Q: What is the starting design, and how does it sit on its target?

A: It is a nanobody against a Cro/CI family transcriptional regulator from Oceanospirillales. All structures and binding outcomes here are computed, not measured.

Target: MNTYQKLLKRFDGNKSRVAKALGISQPAVTQWKGVIPRSQADRVDELTGGEISIAEIVRDHRRARQVRDK

Starting nanobody: QVQLAETGGGLVQPGGARTLSCAASESGGRIVIEGWYRQAPGKPRELVAEIFFNGNTNYGDSLKGRFTISRDNAANTVNLQMNNLAPEDTALYYCNALGTRDRRLRRYWGQGTQVTVSS

Backbone model:
Amino acid sequence: MNTYQKLLKRFDGNKSRVAKALGISQPAVTQWKGVIPRSQADRVDELTGGEISIAEIVRDHRRARQVRDK
Amino acid sequence: QVQLAETGGGLVQPGGARTLSCAASESGGRIVIEGWYRQAPGKPRELVAEIFFNGNTNYGDSLKGRFTISRDNAANTVNLQMNNLAPEDTALYYCNALGTRDRRLRRYWGQGTQVTVSS
Repeated sequence: MNTYQKLLKRFDGNKSRVAKALGISQPAVTQWKGVIPRSQADRVDELTGGEISIAEIVRDHRRARQVRDK
Repeated sequence: QVQLAETGGGLVQPGGARTLSCAASESGGRIVIEGWYRQAPGKPRELVAEIFFNGNTNYGDSLKGRFTISRDNAANTVNLQMNNLAPEDTALYYCNALGTRDRRLRRYWGQGTQVTVSS
């Protein structure tokens, strides 16, 4: 389970709740395509009290980019 | 941890109004979402309204704009204003919070307050 899936689970699988908590639109969350962008890492870490950390988000983002590039 | 206390329930006539209040106390955590759910006899619990720490709100689909959620920072309460109440609004109303504790998001529930709409 990656950081996006953990975040979504903590908000009951509800993208709209995730979006409202972050102050962004639900379509923006959908555009993440299952990977939390680096630009949201600080906000997600703060929002979850560190349960989902910046380091974990950056690691997942890096792994997703490596798969896409090869 | 988060402790929730509901007030404002009771008997009300159809067409009437009522405000429910939820006082939240916390130690060692932060509240991310606070709101109200309701459960009528024989029905599943449903979202009524919720308010996020950043001020955003979300409402259940069945309310037809009759209910308003707001935060009173001075009183440290989240209030549900209910207008034009109908018998269909009869339910046990629960305060709910999503908050952090021990580096985890946890969900907390109040004991519930009954609202009964009848003539």

Numbering is sequential along each chain, not by an antibody scheme. The binder's Val32 and Ile33 (CDR1) and Leu98 and Leu105 (CDR3) gather around the target's Phe11. CDR2 lies against a target helix bearing Arg17, Lys20 and Ala21, while CDR3 also reaches the loop at Gly50 and Glu51.

Q: Is predicted binding lower or higher after F52L, F53L and R104W?

A: Much lower, so the start remains the running best. The binder's Phe52 originally covers the target's Arg17, Lys20 and Ala21, Phe53 meets Leu47, and Arg104 meets Glu51. The variant has no reliable placement; losing the aromatic rings may contribute.

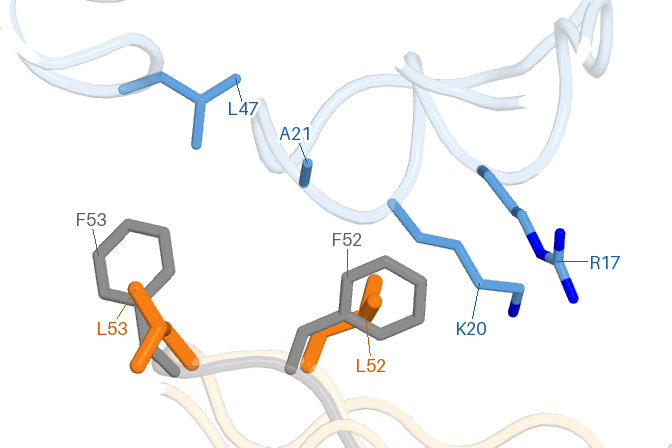
F52L and F53L overlaid on the earlier pose, with old side chains gray, new ones orange, and target Arg17, Lys20, Ala21 and Leu47 blue. These views use one predicted model apiece and draw its polar contacts as dashes; the discussion ignores those that don't recur across predictions.

Q: Which way does predicted affinity move with F52Y, G99A and R107T?

A: Upward, and all three are kept. Tyr52 preserves the ring's contacts, and position 99 makes no steady contact either way. Thr107 gives up a salt bridge to the target's Asp12 but removes a positive charge near its Arg17. That relief may help, though the binder's Arg30 also loses its salt bridge and Tyr37 its hydrogen bond.

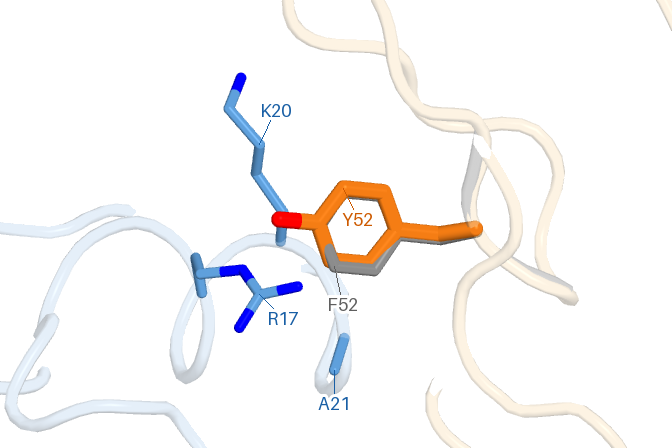
F52Y beside target Arg17, Lys20 and Ala21.

Q: Would R30K, Y52D and R103Q change modelled binding from the running best?

A: Yes, it is far weaker, with no dependable pose. The binder's Arg30 and Arg103 previously hydrogen-bond to target backbone, at Glu46 and Leu47 and at Gly50 respectively. Those side chains change along with Tyr52, so the blame cannot be divided.

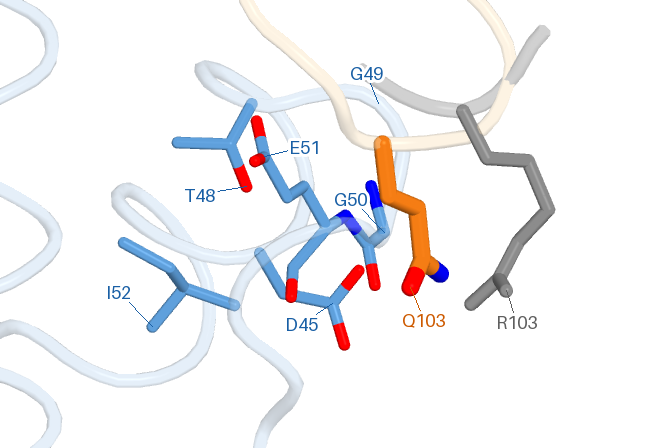
R103Q overlaid on the earlier pose, near target Gly49, Gly50 and Glu51.

Q: Does F53H make the predicted association less stable?

A: No, more stable, and it joins the running best. In CDR2, His53 keeps phenylalanine's contact with the target's Leu47 and adds a hydrogen bond to the Ala21 backbone. A ring that can do both probably explains the gain.

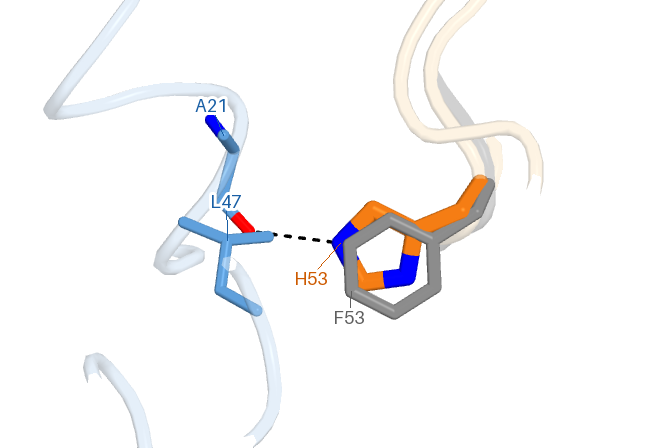
F53H with target Ala21 and Leu47.

Q: Is computed binding lower or higher after E34I and N58A?

A: Higher, and both are carried forward. Binder position 34, in CDR1, has no steady target contact before or after, and Ala58 touches the target's Lys20 as asparagine does. Arg30 even loses a hydrogen bond, so the contacts do not explain the improvement.

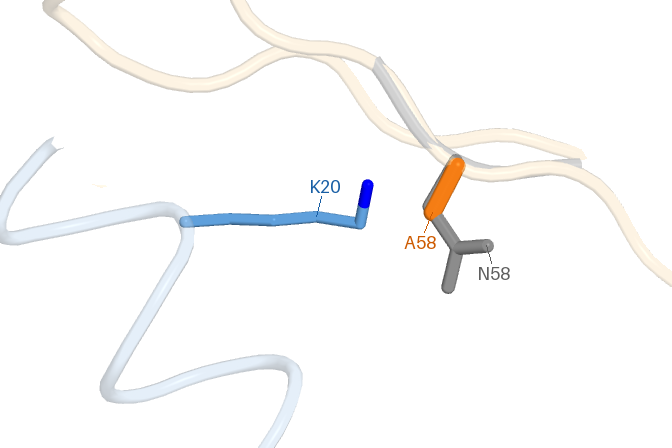
N58A next to target Lys20.

Q: Where does expected affinity go with Y52T, R103N and L105I?

A: Sharply down, and the binder finds no settled position. Besides losing the Tyr52 ring and Arg103, it alters Leu105, which nestles against the target's Arg10, Phe11 and Thr48. Isoleucine branches nearer the backbone and may fit poorly, but its effect is not isolated.

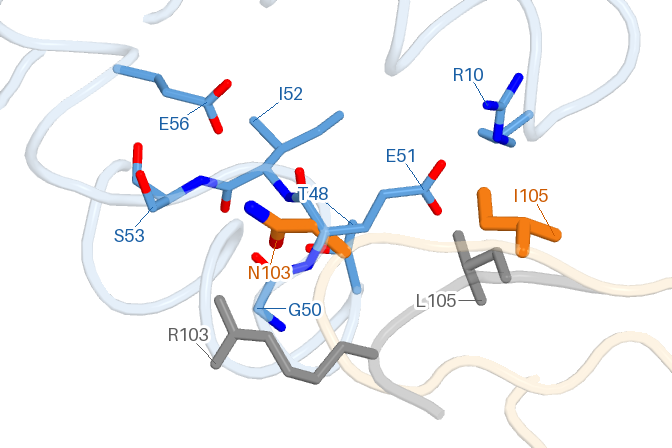
L105I and R103N overlaid on the earlier pose, near target Arg10, Thr48, Gly50 and Glu51.

Q: Would H53F, N56I and T100L alter predicted binding?

A: Yes, it weakens. Phe53 and Ile56 still touch the target's Ala21 and Lys20, but their side chains cannot hydrogen-bond to the backbone there. Leu100, like threonine, rests against Thr48 and Gly49. Other hydrogen bonds rearrange, and the losses in CDR2 are a plausible cause.

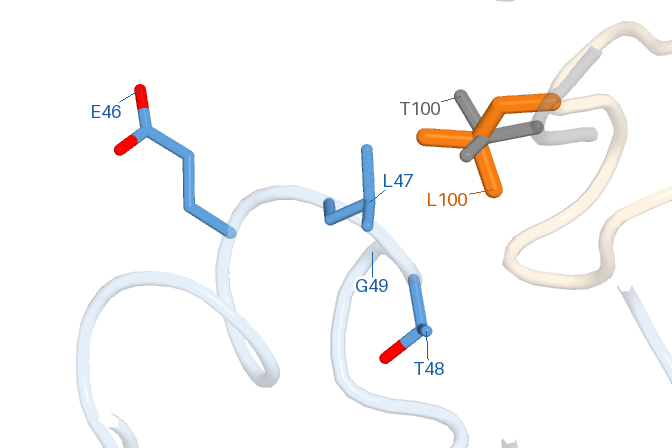
T100L beside target Leu47, Thr48 and Gly49.

Q: Do I33Y, L98M and R104E make the modelled complex less stable?

A: Yes, much less. Tyr33 trades isoleucine's contact with the target's Phe11 for a hydrogen bond to Arg17. Met98 stays on Phe11, but the binder's Leu105 leaves it. Glu104 removes a like charge near the target's Arg10, yet only grazes Glu51. Disrupted packing around Phe11 may be the main cost.

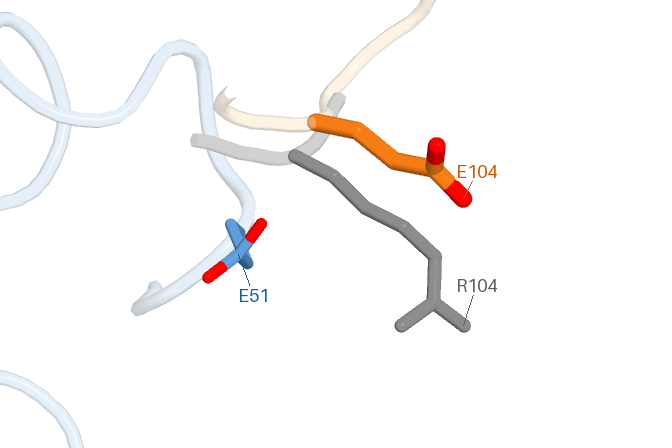
R104E near target Glu51.

Q: Is predicted binding lower or higher after N54T?

A: Lower. In CDR2, Asn54 hydrogen-bonds to the backbone of the target's Lys20 and Ala21; threonine keeps only the Lys20 bond. The binder's Thr57 and Ala58 also let go of Lys20, suggesting that asparagine helps seat the loop.

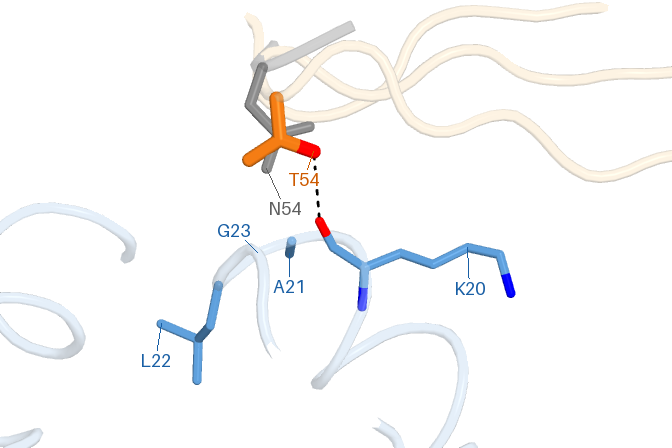
N54T beside target Lys20, Ala21, Leu22 and Gly23.

Q: Which direction does computed affinity take with T57I?

A: It stays about level, and the running best stands. The binder's Thr57 hydrogen-bonds through its backbone to the target's Lys20, which isoleucine scarcely reaches. Either that bond matters little, or Arg30 compensates by regaining its bond to the target's Glu46.

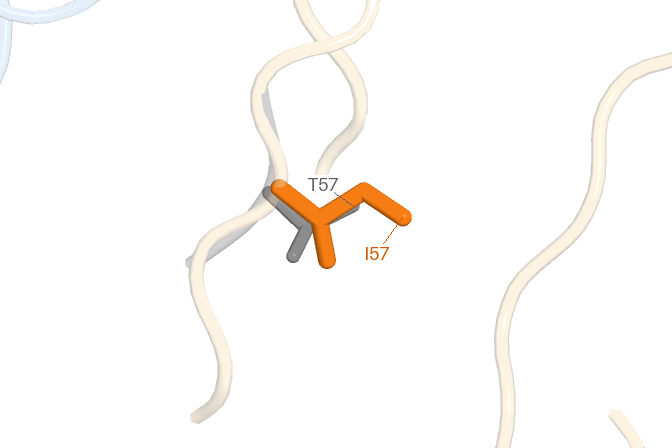
T57I, with no target residue close enough to draw.

Q: Would Y52N, T100Q and R104K leave expected binding any different?

A: Yes, far weaker, without a trustworthy pose. The CDR3 mutations disturb residues touching the target's Thr48, Gly49 and Glu51, though Lys104 preserves the charge. Once again, a collapse accompanies the loss of the aromatic ring at binder position 52.

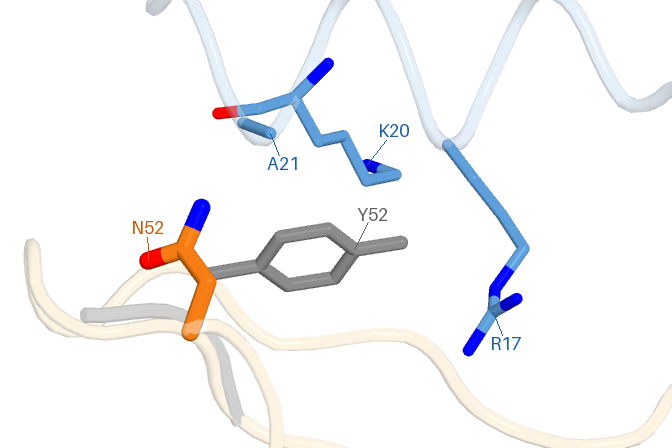
Y52N overlaid on the earlier pose, beside target Arg17, Lys20 and Ala21.

Q: Does L98E destabilize the predicted association?

A: Yes, greatly, leaving no credible placement. The binder's Leu98 lies against the target's Phe11. Glutamate would put a charge into that hydrophobic cluster, where shedding its water is probably too costly.

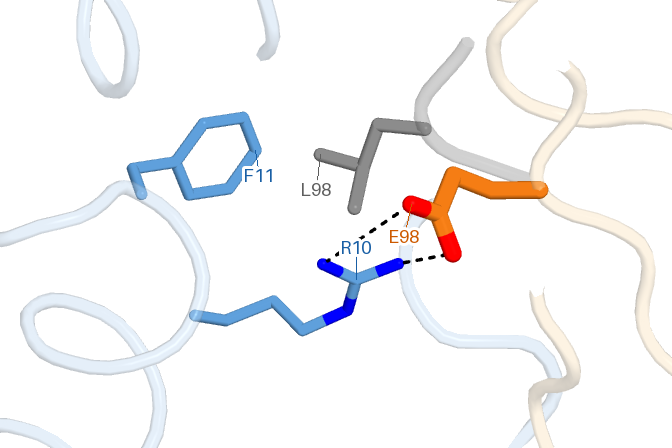
L98E near target Arg10 and Phe11.

Q: Is modelled binding lower or higher after V32L?

A: Lower. Both side chains touch the target's Phe11 and Leu47, so the contacts give no clear reason. The larger leucine may crowd a space that suits valine.

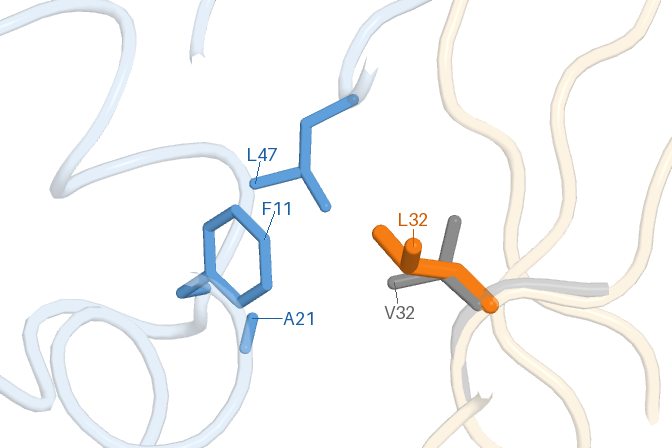
V32L with target Phe11, Ala21 and Leu47.

Q: How does predicted affinity move with I33D, Y52S and L98V?

A: Steeply downward, with no convincing pose. Asp33 brings a charge toward the target's Phe11, Val98 shortens another of its partners, and Ser52 removes the ring lying along the helix. Any of these could contribute.

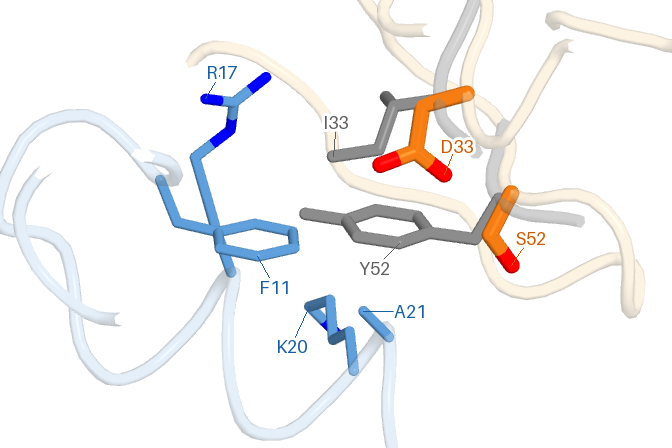
Y52S and I33D overlaid on the earlier pose, with target Phe11, Arg17, Lys20 and Ala21.

Q: Would A58D, T100L and R101P change computed binding?

A: Yes, it weakens, even though Asp58 turns simple contact with the target's Lys20 into a salt bridge. Leu100 retains the Thr48 and Gly49 contacts, and position 101 has no steady partner either way. Proline might constrain CDR3, but the contacts leave the decline unexplained.

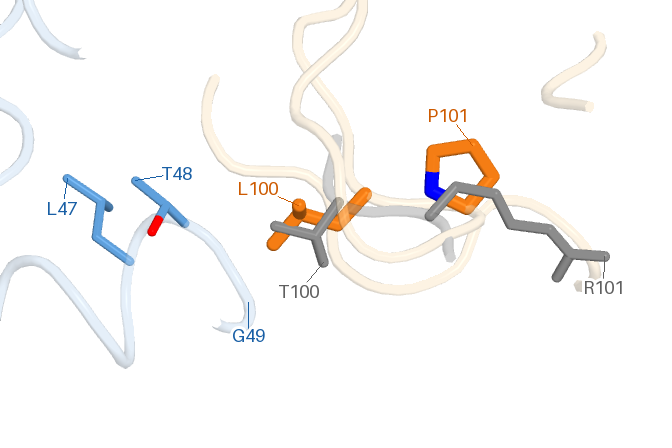
T100L and R101P near target Leu47, Thr48 and Gly49.

Q: Does D102R make the predicted complex less stable?

A: No, stability is about the same, and it is not adopted. This CDR3 position has no steady target contact with either charge, which probably explains the tolerance.

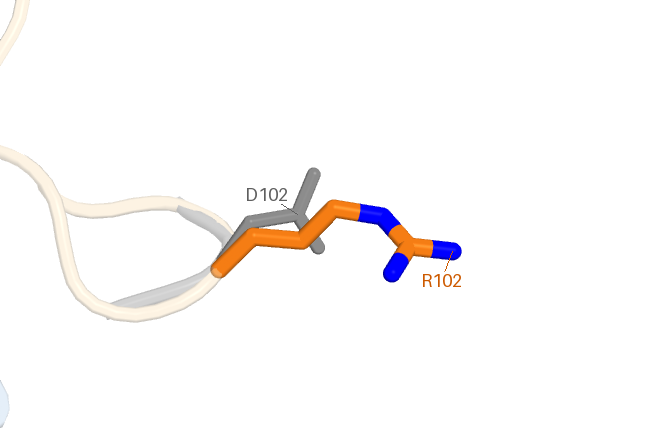
D102R, with no target residue near enough to show.

Q: Is expected binding lower or higher after I33R and R103N?

A: Lower. Arg33 leaves the target's Phe11 and forms a salt bridge with Asp12, but sits against the like-charged Arg17. Asn103 loses arginine's hydrogen bond to the Gly50 backbone and only brushes that loop. The new contacts apparently do not repay these losses.

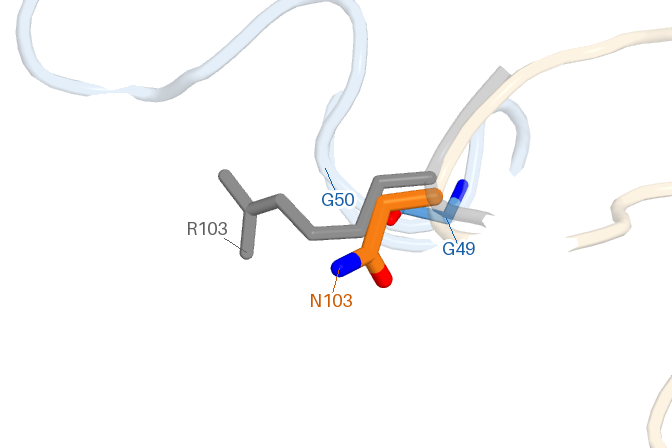
R103N beside target Gly49 and Gly50.

Q: Which way does modelled affinity go with I33T?

A: Far down. Threonine is branched like isoleucine but smaller and polar, and hardly reaches the target's Phe11. The binder's Leu105 also loses contact with Thr48, suggesting that Ile33 supports the wider hydrophobic cluster.

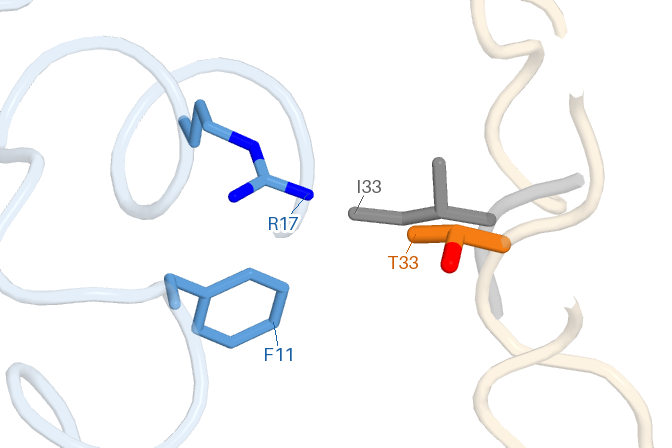
I33T with target Phe11 and Arg17.

Q: Would N54G leave predicted binding any different?

A: Yes, much weaker. Glycine gives up asparagine's hydrogen bonds to the target's Lys20 and Ala21, and the neighboring His53 and Asn56 lose their holds too. The missing side chain and added flexibility probably unseat CDR2.

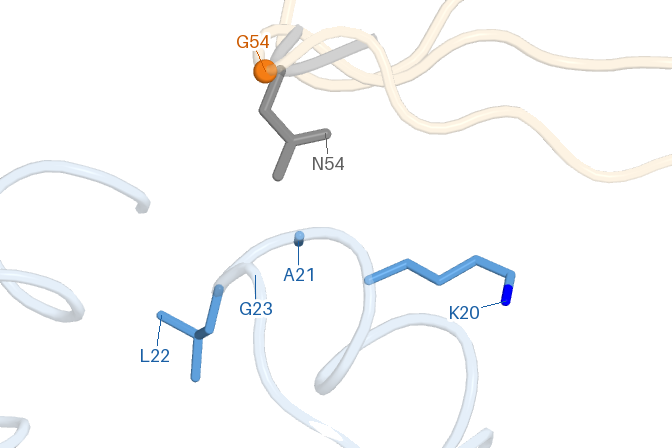
N54G beside target Lys20, Ala21, Leu22 and Gly23.

Q: Which design is best overall?

A: The one carrying E34I, F52Y, F53H, N58A, G99A and R107T. It is predicted to bind far better than the start, with a confidently modelled interface.

Final nanobody: QVQLAETGGGLVQPGGARTLSCAASESGGRIVIIGWYRQAPGKPRELVAEIYHNGNTAYGDSLKGRFTISRDNAANTVNLQMNNLAPEDTALYYCNALATRDRRLRTYWGQGTQVTVSS

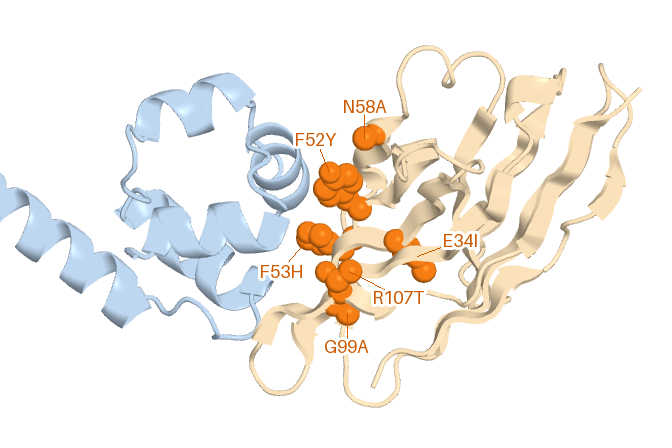
The final complex, target pale blue and binder pale orange, with side chains that differ from the start as orange spheres.

Q: What does this target want from a binder?

A: The predictions favor well-fitted hydrophobic side chains around the target's Phe11: the binder's Val32, Ile33, Leu98 and Leu105. Single mutations argue against extra bulk at 32, a small polar residue at 33 and a negative charge at 98.

Along the target's Arg17, Lys20 and Ala21, they favor an aromatic ring at binder position 52, although every nonaromatic replacement comes with other mutations. His53 and Asn54, which hydrogen-bond to target backbone, have direct support. The final design also retains Asn56 at Lys20, the Glu50 salt bridge to Arg17 and the Arg103 bond to Gly50, none tested alone.

Binder positions 57 and 102 each tolerate the substitution tried. Elsewhere, the predictions advise against sacrificing hydrophobic packing or CDR2 side-chain hydrogen bonds, and a new salt bridge is no guarantee of a gain.